Mutating a minibinder against a recombinase family protein

The target is a recombinase family protein from Enterobacteriaceae, possibly a single domain of it: MRTFLYARVSVDDLTTQNQVEAVKRAGYEVKPSRVIEETISGATPAMDRPQFVKLVDKLEEGDCLVVTKIDRLGRDNIDVQKTVTMLLDMKWSTKTGHRVRVFPVSI

The starting binder has 77 residues: PPPPEEWVLVIPLGGGEPPPPPDDPEVERYAREVERRYPRASDDEIFRLFAEFQRRFPGRPDAEYDEFFLRLLRLLR

Computed backbone of the complex, before any changes:
Amino acid sequence: MRTFLYARVSVDDLTTQNQVEAVKRAGYEVKPSRVIEETISGATPAMDRPQFVKLVDKLEEGDCLVVTKIDRLGRDNIDVQKTVTMLLDMKWSTKTGHRVRVFPVSI
Amino acid sequence: PPPPEEWVLVIPLGGGEPPPPPDDPEVERYAREVERRYPRASDDEIFRLFAEFQRRFPGRPDAEYDEFFLRLLRLLR
Repeated sequence: MRTFLYARVSVDDLTTQNQVEAVKRAGYEVKPSRVIEETISGATPAMDRPQFVKLVDKLEEGDCLVVTKIDRLGRDNIDVQKTVTMLLDMKWSTKTGHRVRVFPVSI
Repeated sequence: PPPPEEWVLVIPLGGGEPPPPPDDPEVERYAREVERRYPRASDDEIFRLFAEFQRRFPGRPDAEYDEFFLRLLRLLR
């Protein structure tokens, strides 16, 4: 199973390390090559984000996509709903029994 | 200051059966109460509400949890 972290920041925030650390604390070890970073405005629709689109194109059955906030998946609630629905509706030939999961990160 | 709650969202990508229609009256009643109490919700509130749903209704089909999460996303501010 491959686990990918999509780590979006705005130009004002300029670091993804906090996101990597949060995911590690939640128990997901993400190889550095699977940390997908993008510096782009959160007002950009998810499917207009070049690195997000490239990531979605290479995801395969059995992969997991991890984000640390919902706004990494879209510019607004409508865009986020579309994006999550698309990810959940991606059909593959095998059943995995996976579901959307949320984990609190302990400080 | 109190530490912020941090959450991670994990979306496993795999083929599944379509979500079953919600037909459990207890689940529907719970969902309506959540929507009544949170007409709009922050990221952190959505994550907490989803975690609470999973605790309240353990052992449900995966599609039911996915459908509830999508329902919560309608509340995102």

At the site, the binder's strand pairs with target strands around Leu65 and Phe103, while two binder helices cover a hydrophobic surface that includes target Ile70, Val84, Val100 and Val102. All structures and outcomes here are predicted by a model, and none is measured. Each trial mutates the parent, meaning the best design so far.

We begin with alanine in place of Gly14 and isoleucine in place of Phe50. Predicted binding is essentially unchanged, so the parent stays. Position 14 only grazes the target either way. Ile50 keeps target Val102 but gives up Val100 and Arg101, a loss that seems tolerable in this pairing.

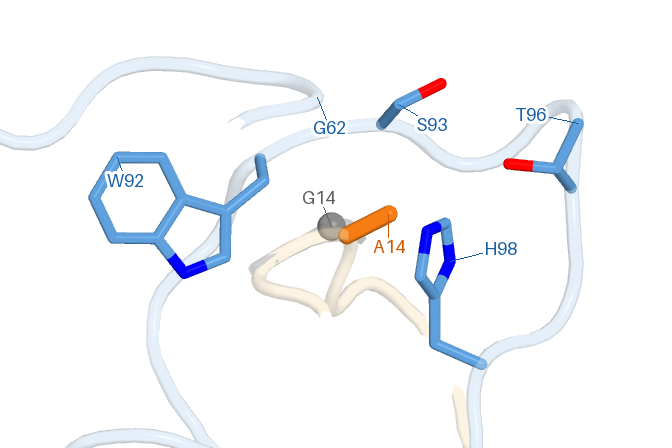
Alanine in place of Gly14 near target Trp92 and His98, with the old residue gray, the new one orange and the target's residues blue. Only one of the repeated predictions is pictured each time, with dashes for its possible hydrogen bonds; the text goes by what most predictions agree on, which may be fewer bonds.

Trial 2 puts lysine in place of Leu9 and methionine in place of Leu13. The predicted effect is negative, and we drop both. Leu9 rests on target Val67, and Leu13 on target Leu59 and Leu87. A charge may suit the Val67 surface poorly, but the variant cannot be placed reliably, so its contacts are unknown.

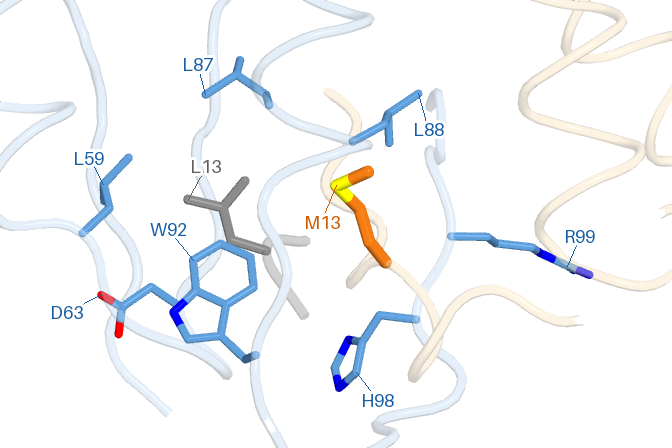
Methionine in place of Leu13, overlaid on the parent's pose, near target Leu59 and Leu87.

Trial 3, with alanine in place of Asp43 and leucine in place of Phe69, is predicted to bind worse and is set aside. In the parent, Asp43 hydrogen-bonds to the backbone of target Ile70, and Phe69 covers target Val100 and Val102. Either could matter, though the new binding geometry is too uncertain to tell.

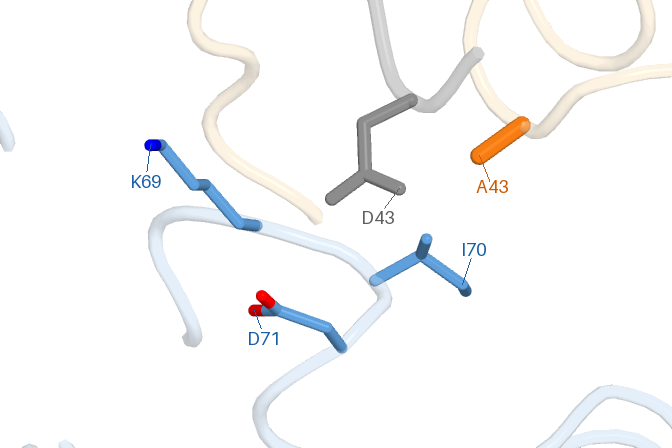
Alanine in place of Asp43 beside target Lys69, Ile70 and Asp71.

Trial 4 brings arginine in place of Gly16 and tyrosine in place of Leu76. The pair is predicted to stabilize the complex and enters the parent. Where glycine has no lasting contact, Arg16 lies against target Leu88 and forms a salt bridge with target Asp89. Tyr76 keeps its hold on target Asn77 and trades Val80 for Ile70. Greater reach at either position may explain the gain.

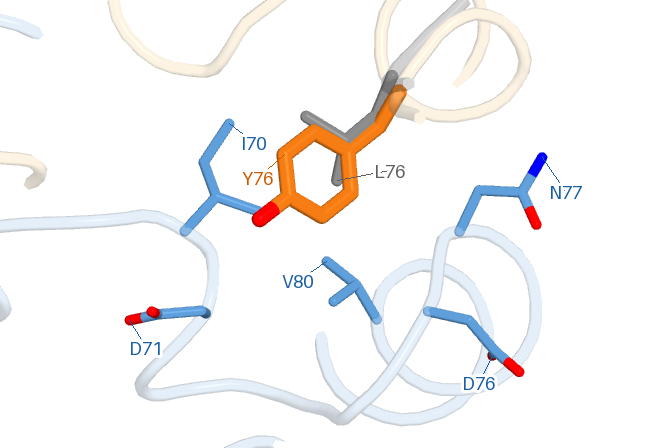
Tyrosine in place of Leu76 near target Ile70, Asn77 and Val80.

Trial 5 tests glutamate in place of Leu9 and arginine in place of Tyr65. It is predicted to bind worse, and the parent stands. No trustworthy arrangement emerges, but the old contacts suggest two problems: a charge where leucine meets target Val67, and a like charge where tyrosine leans on target Arg99.

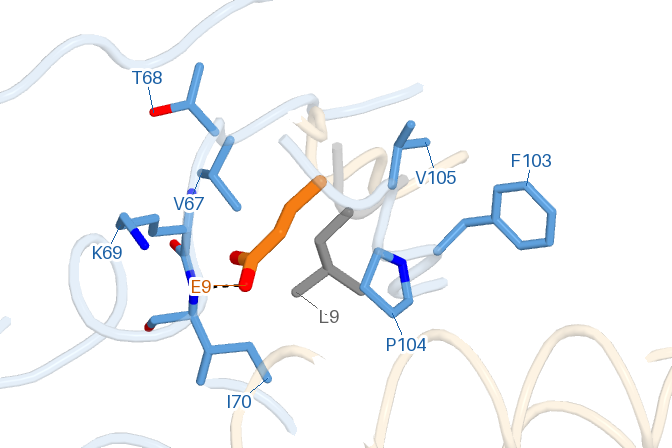
Glutamate in place of Leu9 near target Val67 and Phe103.

In trial 6 we have serine in place of Val10 and histidine in place of Arg74. The predicted effect is negative, and neither is kept. Ser10 preserves backbone pairing with target Arg101 but loses valine's packing against target Tyr28, Cys64, Val66 and Phe103. His74 stays on target Gln81, now hydrogen-bonding there instead of to Asn77. The vacated hydrophobic patch seems the likelier cost.

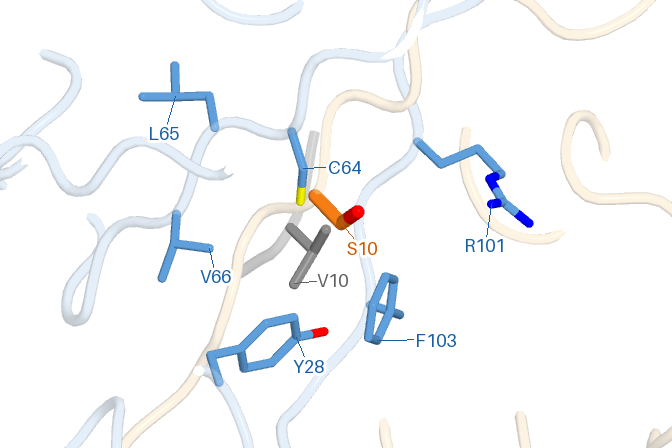
Serine in place of Val10 among target Tyr28, Cys64, Val66 and Phe103.

Trial 7 uses serine in place of Asp43 and phenylalanine in place of Tyr76. This design is predicted to bind better and becomes the parent. Serine retains the hydrogen bond to the target's Ile70 backbone, so a negative charge appears unnecessary there. Phe76 loses a backbone hydrogen bond to target Asn77 but extends its packing to Asp71 and Val80, perhaps because a ring without a hydroxyl settles more easily here.

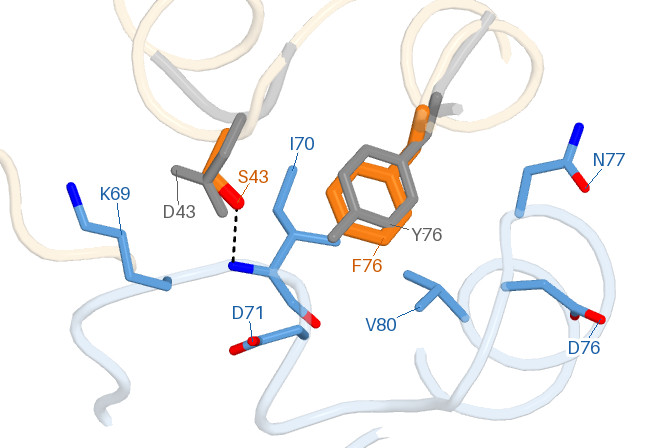
Phenylalanine in place of Tyr76 and serine in place of Asp43 around target Ile70, Asn77 and Val80.

Trial 8 combines tryptophan in place of Gly14, tryptophan in place of Phe69 and glycine in place of Phe76. It is predicted to destabilize the complex greatly and is discarded. The parent's Gly14 pairs with the backbone of target Leu87, and its Phe69 touches target Val100. Crowding there, or losing the ring at 76, could be responsible, but there is no dependable structure to check.

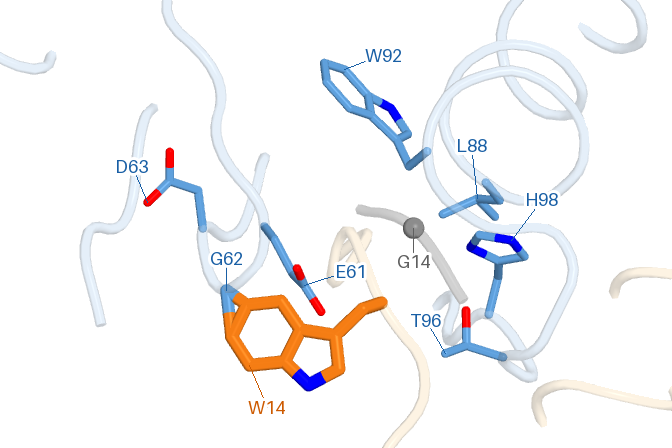
Tryptophan in place of Gly14 near target Gly62, Trp92 and His98.

Trial 9 has serine in place of Gly14, aspartate in place of Gln54 and valine in place of Asp66. The predicted effect is negative, so we keep the parent. Ser14 swaps its backbone bond from target Leu87 to His98, and Asp54 gains a salt bridge with target Arg99. Valine's side chain, however, cannot replace aspartate's hydrogen bond to the target's Val100 backbone, which may outweigh that gain.

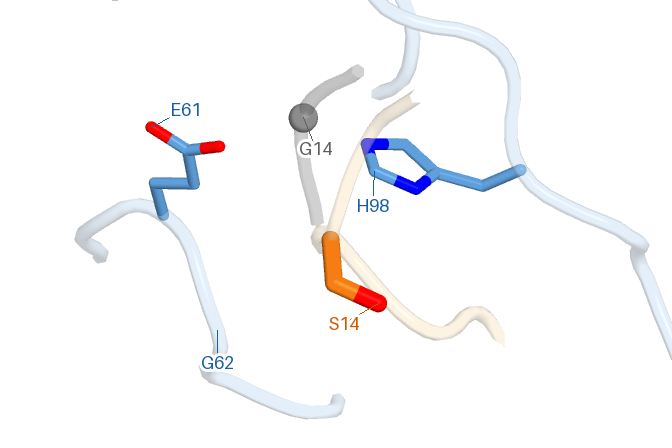
Serine in place of Gly14 near target Gly62 and His98, with the parent overlaid on the new pose.

Trial 10 introduces tyrosine in place of Trp7, glutamate in place of Pro12, proline in place of Glu17 and asparagine in place of Asp66. The predicted effect is positive, and all four carry forward. Tyr7 keeps tryptophan's partners, and Pro17 finds target Asp89 and Lys91. Glu12, which has the backbone NH that proline lacks, pairs with the backbone of target Arg99 and forms a salt bridge with its side chain. Asn66 hydrogen-bonds to the target backbone at His98 as well as Val100. These polar gains plausibly help, though no mutation is tested alone.

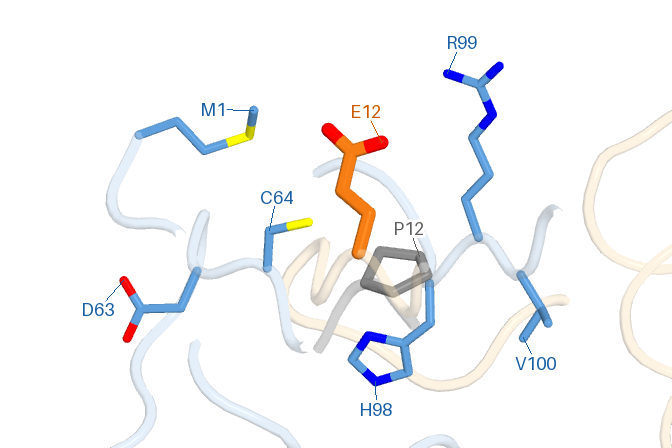
Glutamate in place of Pro12 near target Cys64, His98 and Arg99.

Trial 11 puts isoleucine in place of Leu13, glycine in place of Arg16 and valine in place of Asn66. It is predicted to bind worse and goes no further. Ile13 leaves target Trp92 and His98 for neighbors including Leu87 and Met90, Gly16 changes backbone partners, and Glu12 loses its salt bridge. Valine at 66 again forfeits hydrogen bonding to the target backbone, suggesting that this position needs a polar side chain.

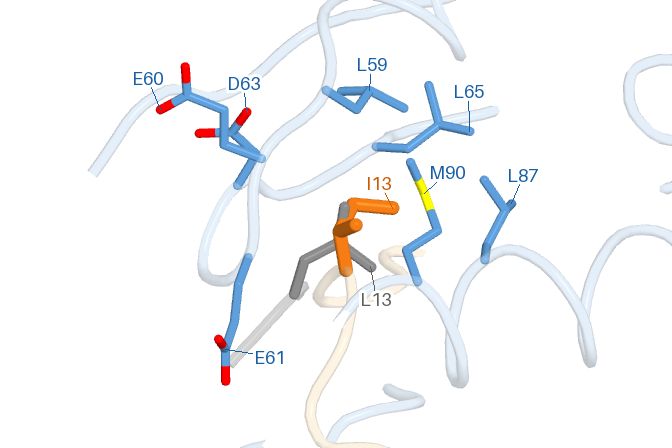
Isoleucine in place of Leu13 near target Leu59, Leu87 and Met90.

Trial 12 takes phenylalanine in place of Leu13, leucine in place of Gly14 and lysine in place of Gly15. Together they are predicted to stabilize the complex, giving a new parent. Phe13 keeps target Leu59, Trp92 and His98 while adding Leu87 and Met90, so the ring seems to span a pocket that leucine and isoleucine only partly fill. Leu14 moves its backbone bond from target His98 to Gly97 and lies along Arg99. Lys15 exchanges glycine's backbone bonds for contact with target Glu61. The credit belongs to the set.

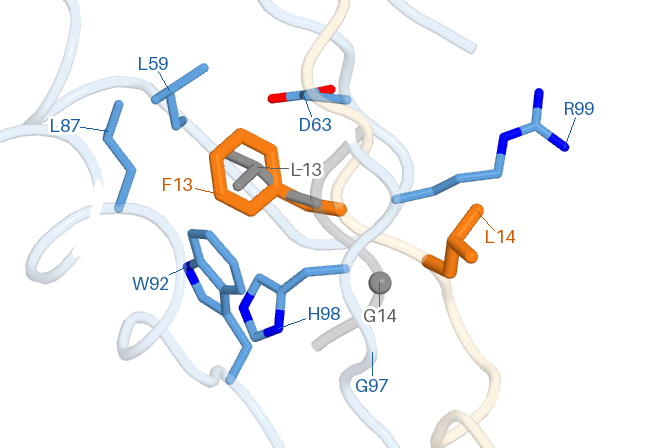
Phenylalanine in place of Leu13 and leucine in place of Gly14 near target Leu59, Leu87, Trp92 and Arg99.

Trial 13 tries leucine in place of Glu6, tyrosine in place of Leu14, histidine in place of Phe47 and arginine in place of Gln54. The predicted effect is strongly negative, and none is retained. Positions 6 and 14 keep their backbone pairing. His47 loses target Thr68 and Lys69 and bonds to the Ile70 backbone, while binder Ser43 loses its own bond there. Arg54 leaves target Arg101 and shifts its hydrogen bond from Val102 to Val100. A polar ring on a greasy surface may hurt, but the contacts do not clearly explain so large a drop.

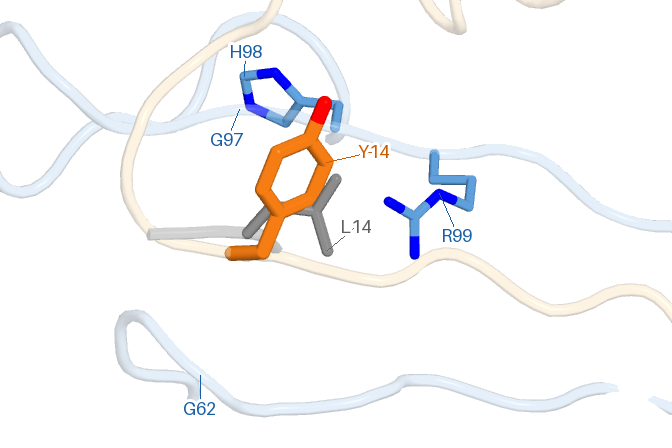
Tyrosine in place of Leu14 beside target Gly97, His98 and Arg99.

Trial 14 pairs tryptophan in place of Glu6 with arginine in place of Leu14. This is predicted to destabilize the complex, so the parent remains. Trp6 gains broad packing, including target Asn18, Ala22 and Ile107. But Arg14 brings a positive charge close to target Arg99, and binder positions 7 to 9 lose some packing. Repulsion and a less snug strand may outweigh the added surface.

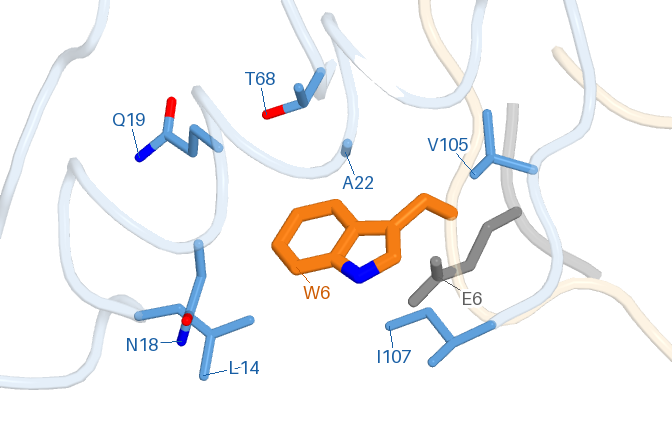
Tryptophan in place of Glu6 near target Asn18, Ala22 and Ile107.

With asparagine in place of Asp44 and isoleucine in place of Phe69, trial 15 is predicted to bind much worse and is dropped. Neutral Asn44 loses the salt bridge to target Lys69, and the shorter Ile69 reaches target Val100 but no longer Val84. Binder Asp62 also loses its salt bridge with target Arg101. Both charge pairing and packing may contribute.

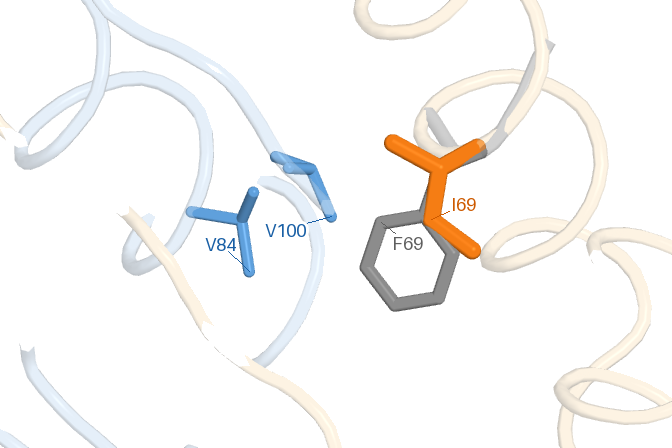
Isoleucine in place of Phe69 near target Val84 and Val100.

Trial 16 sets tryptophan in place of Glu6, threonine in place of Tyr7 and leucine in place of Ile11. The predicted effect is negative, leaving the parent unchanged. Trp6 and Leu11 gain packing, but Thr7 lacks the ring's contacts with target Val102 and Phe103. Strand pairing also slips along one edge: binder Val8 moves from target Phe103 to Val105, and binder Val10 from target Arg101 to Phe103. That shifted register may be less favorable.

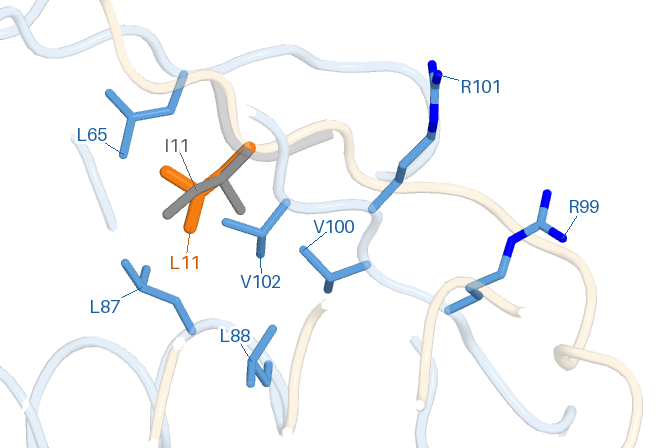
Leucine in place of Ile11 near target Leu65, Leu87, Val100 and Val102.

The best design overall comes from trial 12 and is predicted to bind far better than the start. Its changed residues are Tyr7, Glu12, Phe13, Leu14, Lys15, Arg16, Pro17, Ser43, Asn66 and Phe76.

Its sequence is: PPPPEEYVLVIEFLKRPPPPPPDDPEVERYAREVERRYPRASSDEIFRLFAEFQRRFPGRPDAEYNEFFLRLLRLFR

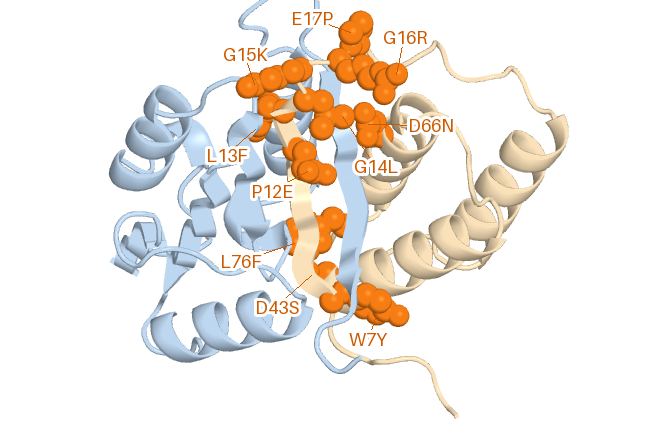
The final complex, with the target pale blue, the binder pale orange and side chains that differ from the start as orange spheres.

So what does this target want? Since the mutations always come in groups, lessons about single positions are inferences. The predictions favor a binder strand paired in register from positions 6 to 14, with an aromatic ring at 7 and hydrophobic side chains from 8 to 11. They favor glutamate at 12 against target Arg99, phenylalanine at 13 in the pocket around target Leu59 and Trp92, and leucine at 14.

On the binder's helices and tail, they favor phenylalanine at 47, 69 and 76, hydrogen-bonding side chains at 43 and 66 to meet exposed target backbone, and an acid at 44 facing target Lys69. They disfavor charge at binder position 9, a small polar residue at 10, arginine or a large ring at 14, valine at 66, and bulky hydrophobic residues at 6, even where these add contact.